The target is the medium/long-chain acyl-CoA thioesterase YigI from Pseudomonadota, and the binder is a nanobody.

Target sequence: MSHKEEGPSGFQQLLGYRLAEWEDGYAVLELDVEHKHTNRAGVLHGGVLATLVDTACGFSATYCPVPGRVRRVVTLSLTTNFTGQVRHGLIKAVARRMSGGSRIVFCQADVFDQAGKLLGCGQGTFRYRTGSEHPEGVAL

Starting design, numbered sequentially along the chain: EVKLVESGGGLVQPGGSLRLSCAASGSLSGVAFIGWYRQTPGKQRDLVADISRLGRTHYGDSVKGRFTISRDNTKNTVYLQMNSLKPEDTAVYYCYGFWLREGSYWGQGTQVTVSS

Co-folded model of the target and the binder:
Amino acid sequence: MSHKEEGPSGFQQLLGYRLAEWEDGYAVLELDVEHKHTNRAGVLHGGVLATLVDTACGFSATYCPVPGRVRRVVTLSLTTNFTGQVRHGLIKAVARRMSGGSRIVFCQADVFDQAGKLLGCGQGTFRYRTGSEHPEGVAL
Amino acid sequence: EVKLVESGGGLVQPGGSLRLSCAASGSLSGVAFIGWYRQTPGKQRDLVADISRLGRTHYGDSVKGRFTISRDNTKNTVYLQMNSLKPEDTAVYYCYGFWLREGSYWGQGTQVTVSS
């Protein structure tokens, strides 16, 4: 029986970020910044950066290597600090799970450009959907 | 606090090779990515090469195929093998790493000069 993999969300398809690295408590997202990601000043839109913080944090909490199974969370709160600007090129969001209990988890992410400049950082609080609190997750 | 100490810089003729080392005072097991940036006077730092926690490597376009990054976790050291050096590679080379629990650290830099 072939492994069924969850496809990209609509927002992922729109923005074009990808999951570059993933293990329990750790995730890296990558995005090639293009014009569509910029605000009226021509720099990376804060909403895009916040999306990377939110999504990288979520992945760091939802590692699920079991074929045909997934783990899902909902964001309860997200804080994002905007510390630098970029106009184009590759950026990466590096996230880790910090702490939590069986249902609530706290995560942190930092976003860098290719020069190593910190573009932003943030923290999120997430709640596991039913069944996703377990490492084996739930069926797709 | 992590300290990063570069070594192996120097003067070399075009076409030559150098190997840079970056010794970390902390364990590389906690790093998200670590590698090398370089800077010429008046310009921004540019990525030369880095290696991630899971072993993925990235290289700047101008060095791809000529430079190789590697790491030795038992020595907490990252290496940059630089082959086929060109005058354009002349720069200060900085070690940089981001540790998941400790944050970012920069080395003091080592000069590489490629001239005939």
């Amino acid at each position: 029986m072939s492994h069924k993999e969850e496809g990209p969300s609509g927002f992922q398809q729109l923005l074009g970020y990808r999951l570059a690295e993933w293990e329990d408590g750790y995730a890296v997202l990558e995005l090639d910044v293009e014009h569509k990601h910029t605000n009226r000043a021509g720099v990376l839109h804060g909403g895009v950066l916040a999306t990377l913080v939110d999504t990288a944090c979520g992945f760091s909490a939802t590692y699920c290597p079991v074929p045909g199974r997934v783990r899902r969370v909902v964001t309860l709160s997200l804080t994002t600090n905007f510390t630098g600007q970029v106009r184009h090129g590759l950026i990466k969001a590096v996230a880790r799970r910090m702490s939590g209990g069986s249902r609530i988890v706290f995560c942190q992410a930092d976003v860098f450009d290719q020069a190593g400049k910190l573009l932003g950082c943030g923290q999120g609080t997430f709640r596991y959907r039913t069944g996703s609190e377990h490492p084996e997750g739930v069926a797709l | 606090e992590v300290k990063l100490v570069e070594s192996g810089g120097g003067l070399v003729q075009p076409g030559g090779s150098l190997r840079l080392s970056c010794a970390a005072s902390g364990s590389l097991s906690g790093v998200a990515f670590i590698g090398w940036y370089r800077q010429t006077p008046g310009k921004q730092r540019d990525l030369v090469a880095d290696i991630s926690r899971l072993g993925r490597t990235h290289y700047g376009d101008s060095v791809k195929g000529r430079f190789t990054i590697s790491r030795d976790n038992t020595k907490n050291t990252v290496y940059l093998q630089m082959n086929s050096l060109k005058p354009e590679d002349t720069a200060v080379y900085y070690c940089y790493g981001f540790w998941l629990r400790e944050g970012s650290y920069w080395g003091q830099g080592t000069q590489v000069t490629v001239s005939s």

Both the structures and the verdicts on binding given here are computed, read from predicted interfaces rather than measured.

## Design 1: position 53

The starting design serves as the first template. What happens when its CDR2 residue Arg53 is changed, Arg53 to Ser?

Result: The mutation is predicted to weaken binding strongly, so the template stays as it was. In the template, Arg53 forms a salt bridge with the target's Glu23 and packs against the target's Tyr26. With Ser53, the model no longer settles on a trustworthy pose. A likely reason is that serine is short and uncharged, so it cannot replace the salt bridge.

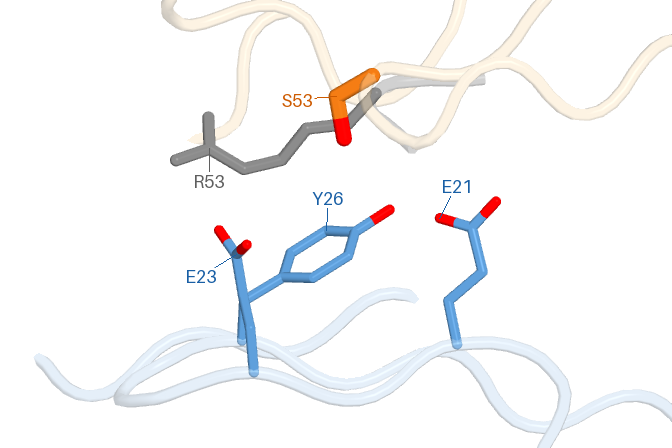
Arg53 to Ser near the target's Glu21, Glu23 and Tyr26, with the old side chain in gray, the new one in orange and the target's residues in blue. Only one of the repeated predictions is pictured each time, with dashes for its possible hydrogen bonds; a bond that most other predictions lack is treated as absent in the text.

## Design 2: positions 53 and 101

What if Arg53 to Lys in CDR2 is paired with Arg101 to Ser in CDR3?

Result: Together the mutations are predicted to strengthen binding, and this design becomes the template. Lys53 keeps both the salt bridge with the target's Glu23 and the packing on its Tyr26. Arg101 sat close to the target's Arg96, positive beside positive; Ser101 makes only slight contact there. Relief from that like charge may explain the gain, though the two mutations are not tested apart.

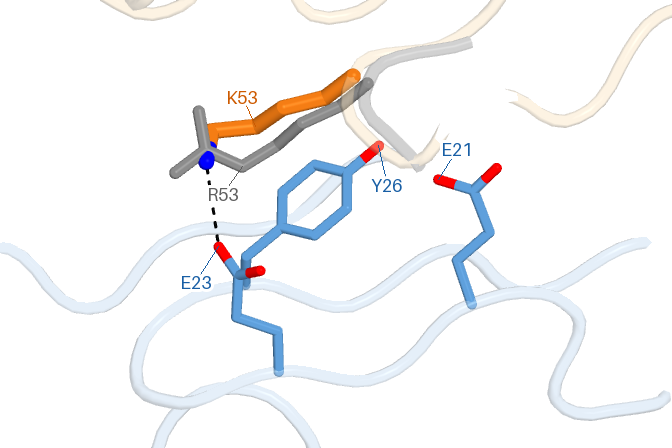
Arg53 to Lys, with the target's Glu21, Glu23 and Tyr26.

## Design 3: positions 32, 53, 100 and 101

How does the template respond to Ala32 to Pro in CDR1, Lys53 to Arg in CDR2, and Leu100 to Ser with Ser101 to Pro in CDR3?

Result: This combination is expected to hurt binding badly, and the template is kept. It had Lys53 on the target's Glu23 and Tyr26, and Leu100 packed on Tyr26 and Arg96, with a backbone hydrogen bond to Arg96. Ala32 and Ser101 touched the target only lightly. None of these contacts can be placed with confidence in the new design. Arg53 already served in the starting design, so the trouble more probably lies among the other three mutations.

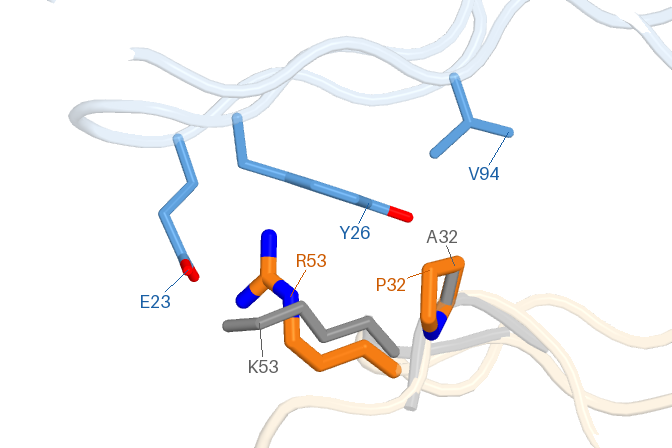
Lys53 to Arg and Ala32 to Pro, with the target's Glu23, Tyr26 and Val94.

## Design 4: positions 33, 54, 96 and 100

Can other side chains do the work here: Phe33 to Leu in CDR1, Leu54 to Ile in CDR2, and Tyr96 to His with Leu100 to Ile in CDR3?

Result: The four mutations are predicted to weaken binding, and the template does not change. The binder also takes a different pose. Phe33 packed on the target's Lys92 and Phe112, whereas Leu33 packs on Tyr26 and Val94. Ile54 loses the contacts Leu54 made with Glu21, Glu23 and Tyr26. Tyr96 gave a hydrogen bond to the backbone of Gly116; His96 packs on Tyr26 instead. Ile100 moves from Tyr26 and Arg96 to Phe112 and Gly116, with its backbone hydrogen bond now to Lys92. With so much shifting at once, no single mutation can be blamed.

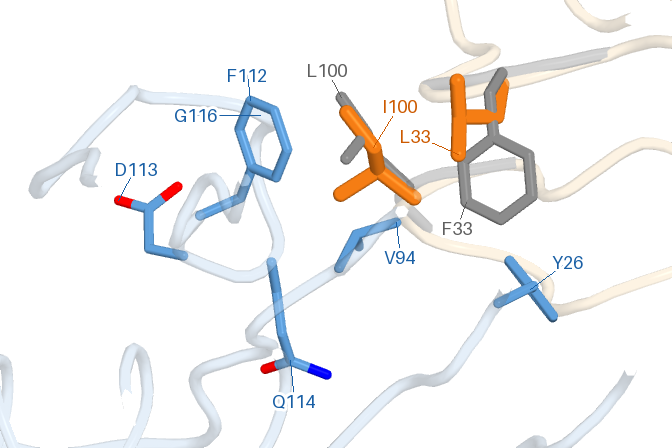
Leu100 to Ile and Phe33 to Leu, with the target's Tyr26, Val94, Phe112, Asp113, Gln114 and Gly116.

## Design 5: position 104

What does Ser104 to Gly do, late in CDR3?

Result: It is predicted to strengthen binding, and the design with Gly104 is the new template. Neither serine nor glycine touches the target steadily here. Elsewhere, the binder's Arg45 gains a hydrogen bond to the backbone of the target's Ala115, while Tyr96 loses its own to the backbone of Gly116. One bond gained and one lost do not clearly explain the improvement.

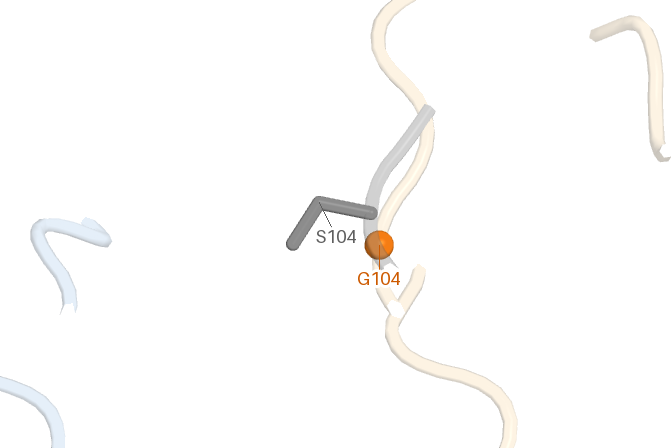
Ser104 to Gly, with no target residue close enough to be drawn.

## Design 6: positions 32, 57, 58 and 98

What follows from Ala32 to Gly in CDR1, Thr57 to Leu and His58 to Ser in CDR2, and Phe98 to Tyr in CDR3?

Result: The set is expected to help binding, and it is carried forward as the template. Phe98 packed on the target's Asp110 and Phe112. Tyr98 keeps both, adds packing on Val94 and forms a hydrogen bond to Asp110. Other changes cost contacts: Ser58 lacks the hydrogen bond His58 made to Glu30, and Gly32 loses a light touch on Val94. Position 57 has no steady contact before or after. Tyrosine probably suits this spot because it is aromatic yet carries a polar hydroxyl, but the gain belongs to the set.

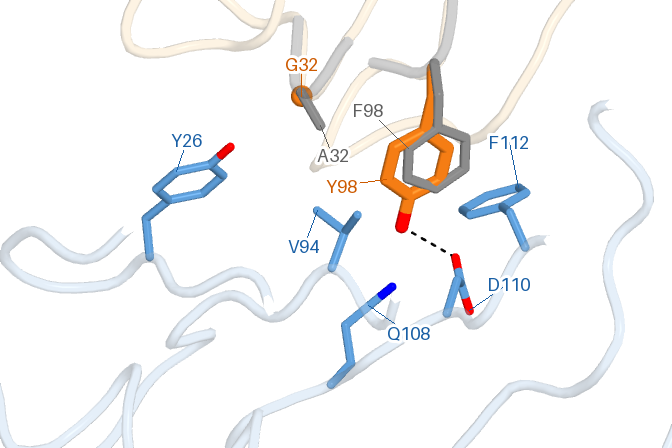
Phe98 to Tyr and Ala32 to Gly, with the target's Tyr26, Val94, Gln108, Asp110 and Phe112.

## Design 7: positions 33, 53, 54 and 101

Will the template accept Phe33 to Asp, Lys53 to His, Leu54 to Arg and Ser101 to Tyr?

Result: Binding is predicted to weaken greatly, and the template stands. There, Phe33 packs on the target's Lys92, Val94 and Phe112, Lys53 holds Glu23 and Tyr26, and Leu54 packs on Glu21, Glu23 and Tyr26. Ser101 only grazes Arg96. The new design has no reliable pose. Putting charge on two greasy packing residues may be part of the cause, but the mutations are not separated.

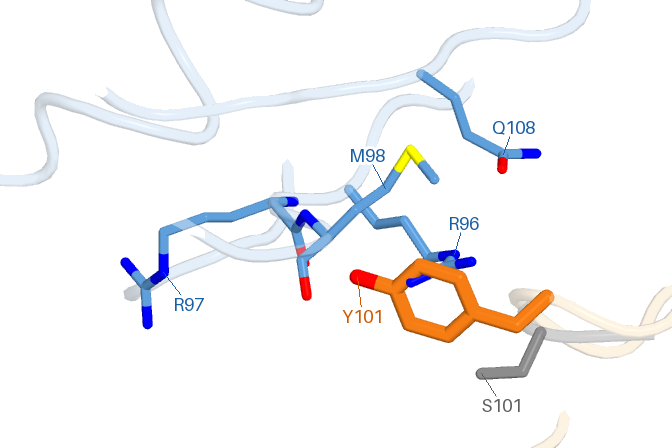
Ser101 to Tyr, with the target's Arg96, Arg97, Met98 and Gln108.

## Design 8: positions 33 and 53

Could a larger aromatic work in CDR1, with Phe33 to Trp, alongside Lys53 to Ser in CDR2?

Result: The pair is expected to hurt binding severely, leaving the template in place. The packing of Phe33 on the target's Lys92, Val94 and Phe112 and the salt bridge of Lys53 with Glu23 both lack a dependable counterpart in the new model. Ser53 also did badly alone in the starting design, so its missing charge probably contributes. That leaves Trp33 without a fair test.

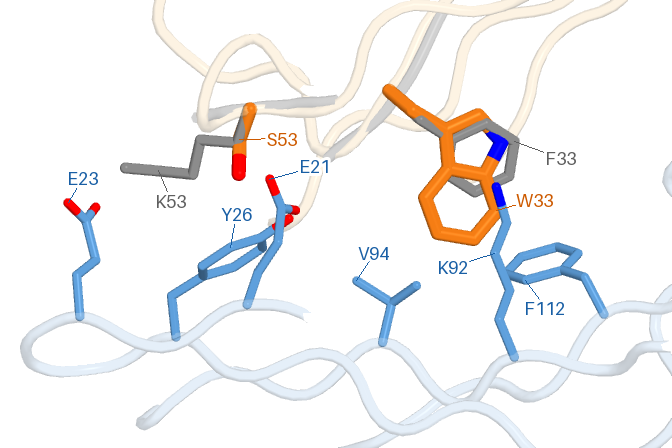
Phe33 to Trp and Lys53 to Ser, with the target's Glu21, Glu23, Tyr26, Lys92, Val94 and Phe112.

## Design 9: positions 98 and 101

What if CDR3 takes Tyr98 to Val and Ser101 to Asn?

Result: The two mutations are predicted to weaken binding by a wide margin, and the template remains. Tyr98 packs on the target's Val94, Asp110 and Phe112 and hydrogen-bonds to Asp110, while Ser101 makes slight contact with Arg96. No confident placement survives the change. Valine has neither the ring nor the hydroxyl of tyrosine, which may matter more than the change at the lightly used position 101.

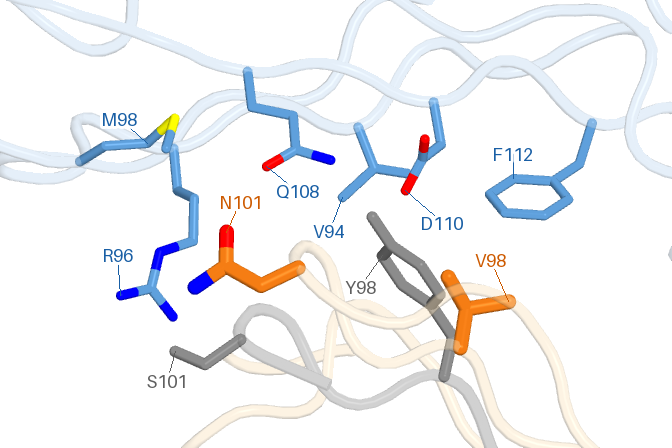
Tyr98 to Val and Ser101 to Asn, with the target's Val94, Arg96, Met98, Gln108, Asp110 and Phe112.

## Design 10: positions 33, 54, 96 and 100

How do Phe33 to Val, Leu54 to Val, Tyr96 to Ile and Leu100 to Lys fare together?

Result: They are expected to hurt binding badly, so the template is retained. Phe33 and Leu54 lose their well-defined packing, as does Leu100, which sits on the target's Tyr26 and makes a backbone hydrogen bond to Arg96. Tyr96 had only light contacts with Phe112 and Gly116. The model finds no firm pose. Lys100 would bring positive charge near Arg96, a plausible but unisolated problem.

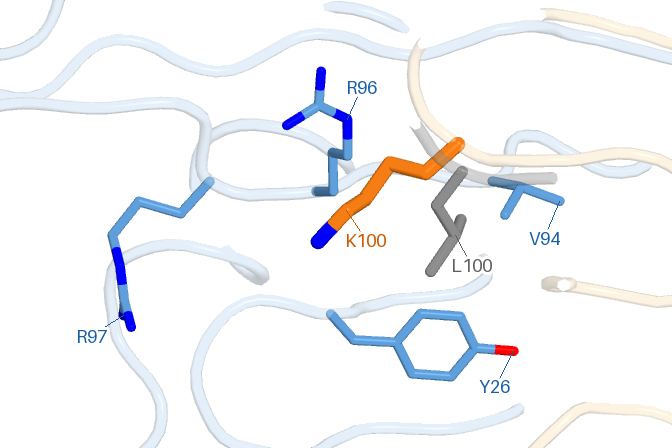
Leu100 to Lys, with the target's Tyr26, Val94, Arg96 and Arg97.

## Design 11: position 100

What does Leu100 to Gly do when it is the only mutation?

Result: It is predicted to weaken binding strongly, and the template is unchanged. Leu100 packs on the target's Tyr26 and makes a backbone hydrogen bond to Arg96. Gly100 loses both and merely brushes Asp110, although Ser101 gains a hydrogen bond to Arg96. Glycine has no side chain to pack with, which probably accounts for much of the loss.

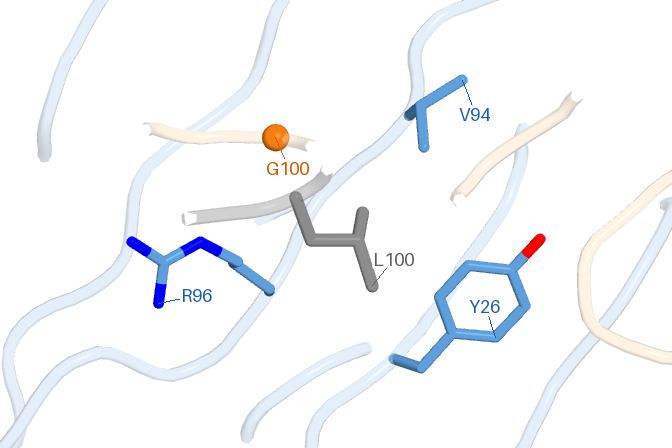
Leu100 to Gly, with the target's Tyr26, Val94 and Arg96.

## Design 12: positions 30, 32, 53 and 102

What is the effect of Gly30 to Asp, Gly32 to Ala, Lys53 to Arg and Glu102 to Asp?

Result: Binding is predicted to weaken, and the template holds. Arg53 keeps the salt bridge with the target's Glu23 and the packing on Tyr26. Ala32 regains a slight touch on Val94, and positions 30 and 102 have no steady contact in either design. Leu100 gains packing on Arg96, while the framework residue Leu47 loses its packing on Gln114. These small shifts do not clearly explain the result.

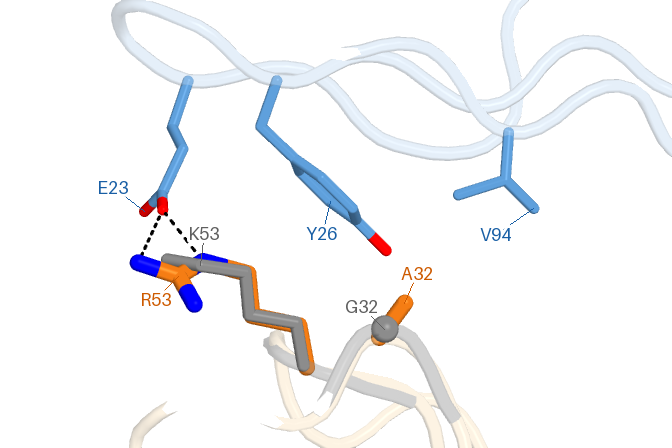
Lys53 to Arg and Gly32 to Ala, with the target's Glu23, Tyr26 and Val94.

## Design 13: position 33

What happens with Phe33 to Arg alone?

Result: This mutation is expected to hurt binding severely, and the template stays. Phe33 packs on the target's Lys92, Val94 and Phe112. In the new design the binder adopts a different pose, with Arg33 packed on Pro65. A positive side chain is probably unwelcome beside Lys92.

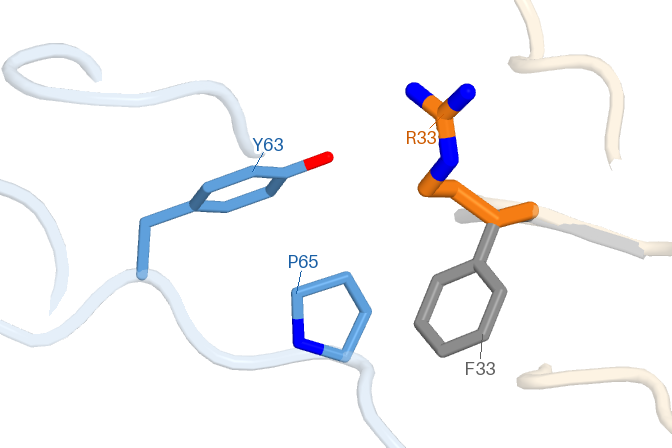
Phe33 to Arg, with the target's Tyr63 and Pro65.

## Design 14: positions 33, 56, 98 and 100

Does the template tolerate Phe33 to Tyr, Arg56 to His, Tyr98 to Ala and Leu100 to His?

Result: The combination is predicted to weaken binding greatly, and the template is kept. Beyond the contacts of Phe33, Tyr98 and Leu100, it puts at risk Arg56, which packs on the target's Glu21 and forms a salt bridge with Glu30. None can be located reliably afterward. Alanine is too small to replace the ring of Tyr98, one possible cause among four mutations.

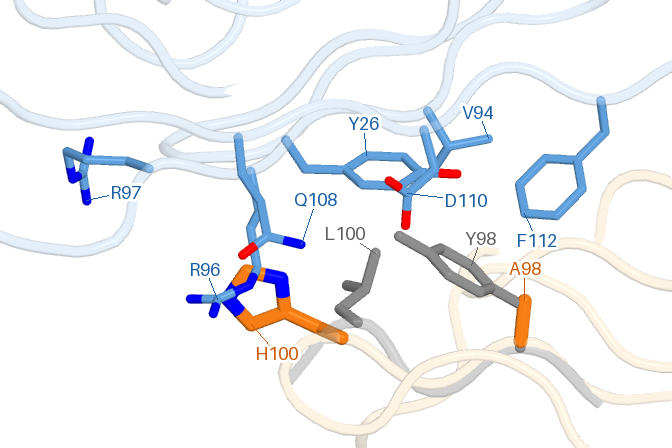
Leu100 to His and Tyr98 to Ala, with the target's Tyr26, Val94, Arg96, Arg97, Gln108, Asp110 and Phe112.

## Design 15: positions 33 and 98

And if Phe33 to Gln is joined by Tyr98 to Phe?

Result: The pair is expected to hurt binding badly, and the template does not move. Again the model gives no pose to rely on, so the packing of Phe33 and the hydrogen bond from Tyr98 to the target's Asp110 cannot be traced. Phe98 served in earlier templates, so the polar, non-aromatic Gln33 is the likelier culprit.

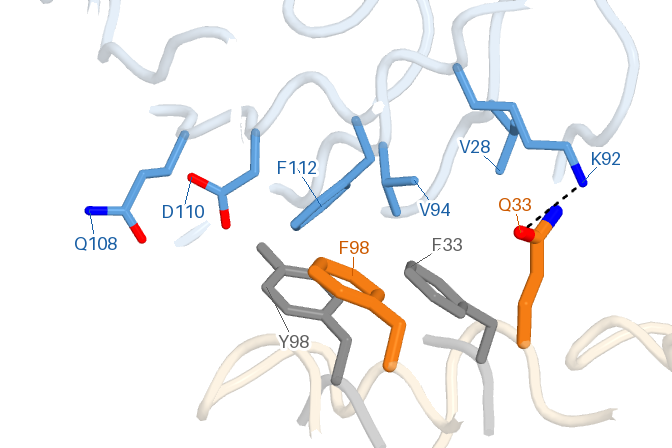
Tyr98 to Phe and Phe33 to Gln, with the target's Val28, Lys92, Val94, Gln108, Asp110 and Phe112.

## Design 16: position 50

Is the charge on Asp50 in CDR2 needed, or will Asp50 to Ser do?

Result: The mutation is predicted to leave binding about the same, and the template is kept. Asp50 forms a salt bridge with the target's Lys92, while Ser50 only touches it lightly. This suggests that the salt bridge adds little to the predicted binding.

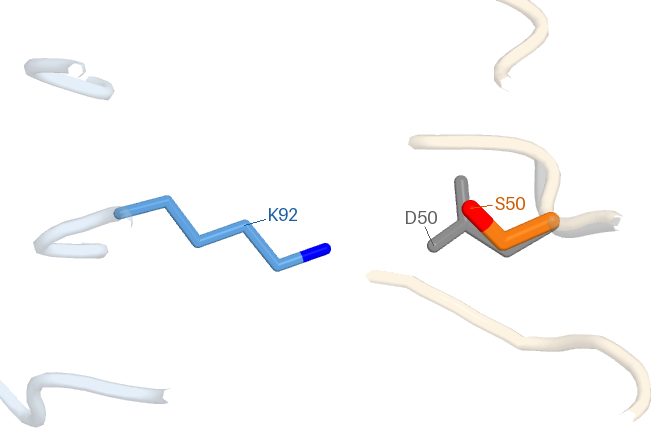
Asp50 to Ser, with the target's Lys92.

## The best design

Which design comes out on top? It is the template set by design 6, predicted to bind far better than the starting design.

Final sequence: EVKLVESGGGLVQPGGSLRLSCAASGSLSGVGFIGWYRQTPGKQRDLVADISKLGRLSYGDSVKGRFTISRDNTKNTVYLQMNSLKPEDTAVYYCYGYWLSEGGYWGQGTQVTVSS

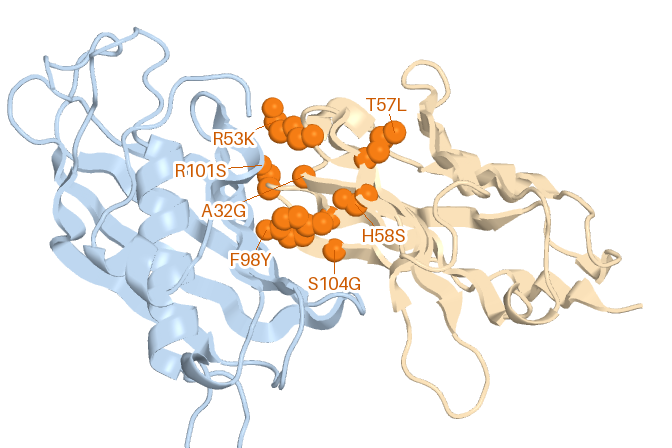
The whole final complex, with the target in pale blue, the binder in pale orange and the side chains that differ from the start as orange spheres.

## What does this target want from a binder?

The predictions favor a greasy, aromatic center flanked by positive charge. At position 33, Phe packs on the target's Lys92, Val94 and Phe112. Every replacement tried there sits in a weaker design, though only Arg was tested alone. Position 98 wants an aromatic ring: Phe serves, and Tyr can also hydrogen-bond to Asp110. Position 100 favors Leu against Tyr26; Gly fails alone, and the other substitutes fail only in company.

Position 53 needs a long, positive side chain for Glu23, and both Lys and Arg provide it, while Ser is best avoided. Arg56 does a similar job at Glu30, and Leu54 packs nearby, but neither was tested by itself. Asp50 looks replaceable.

The predictions also advise against positive charge close to the target's Lys92 or Arg96, with the clearest evidence at position 33. Finally, Gly104 helps without touching the target, so residues outside the contact surface deserve attention too.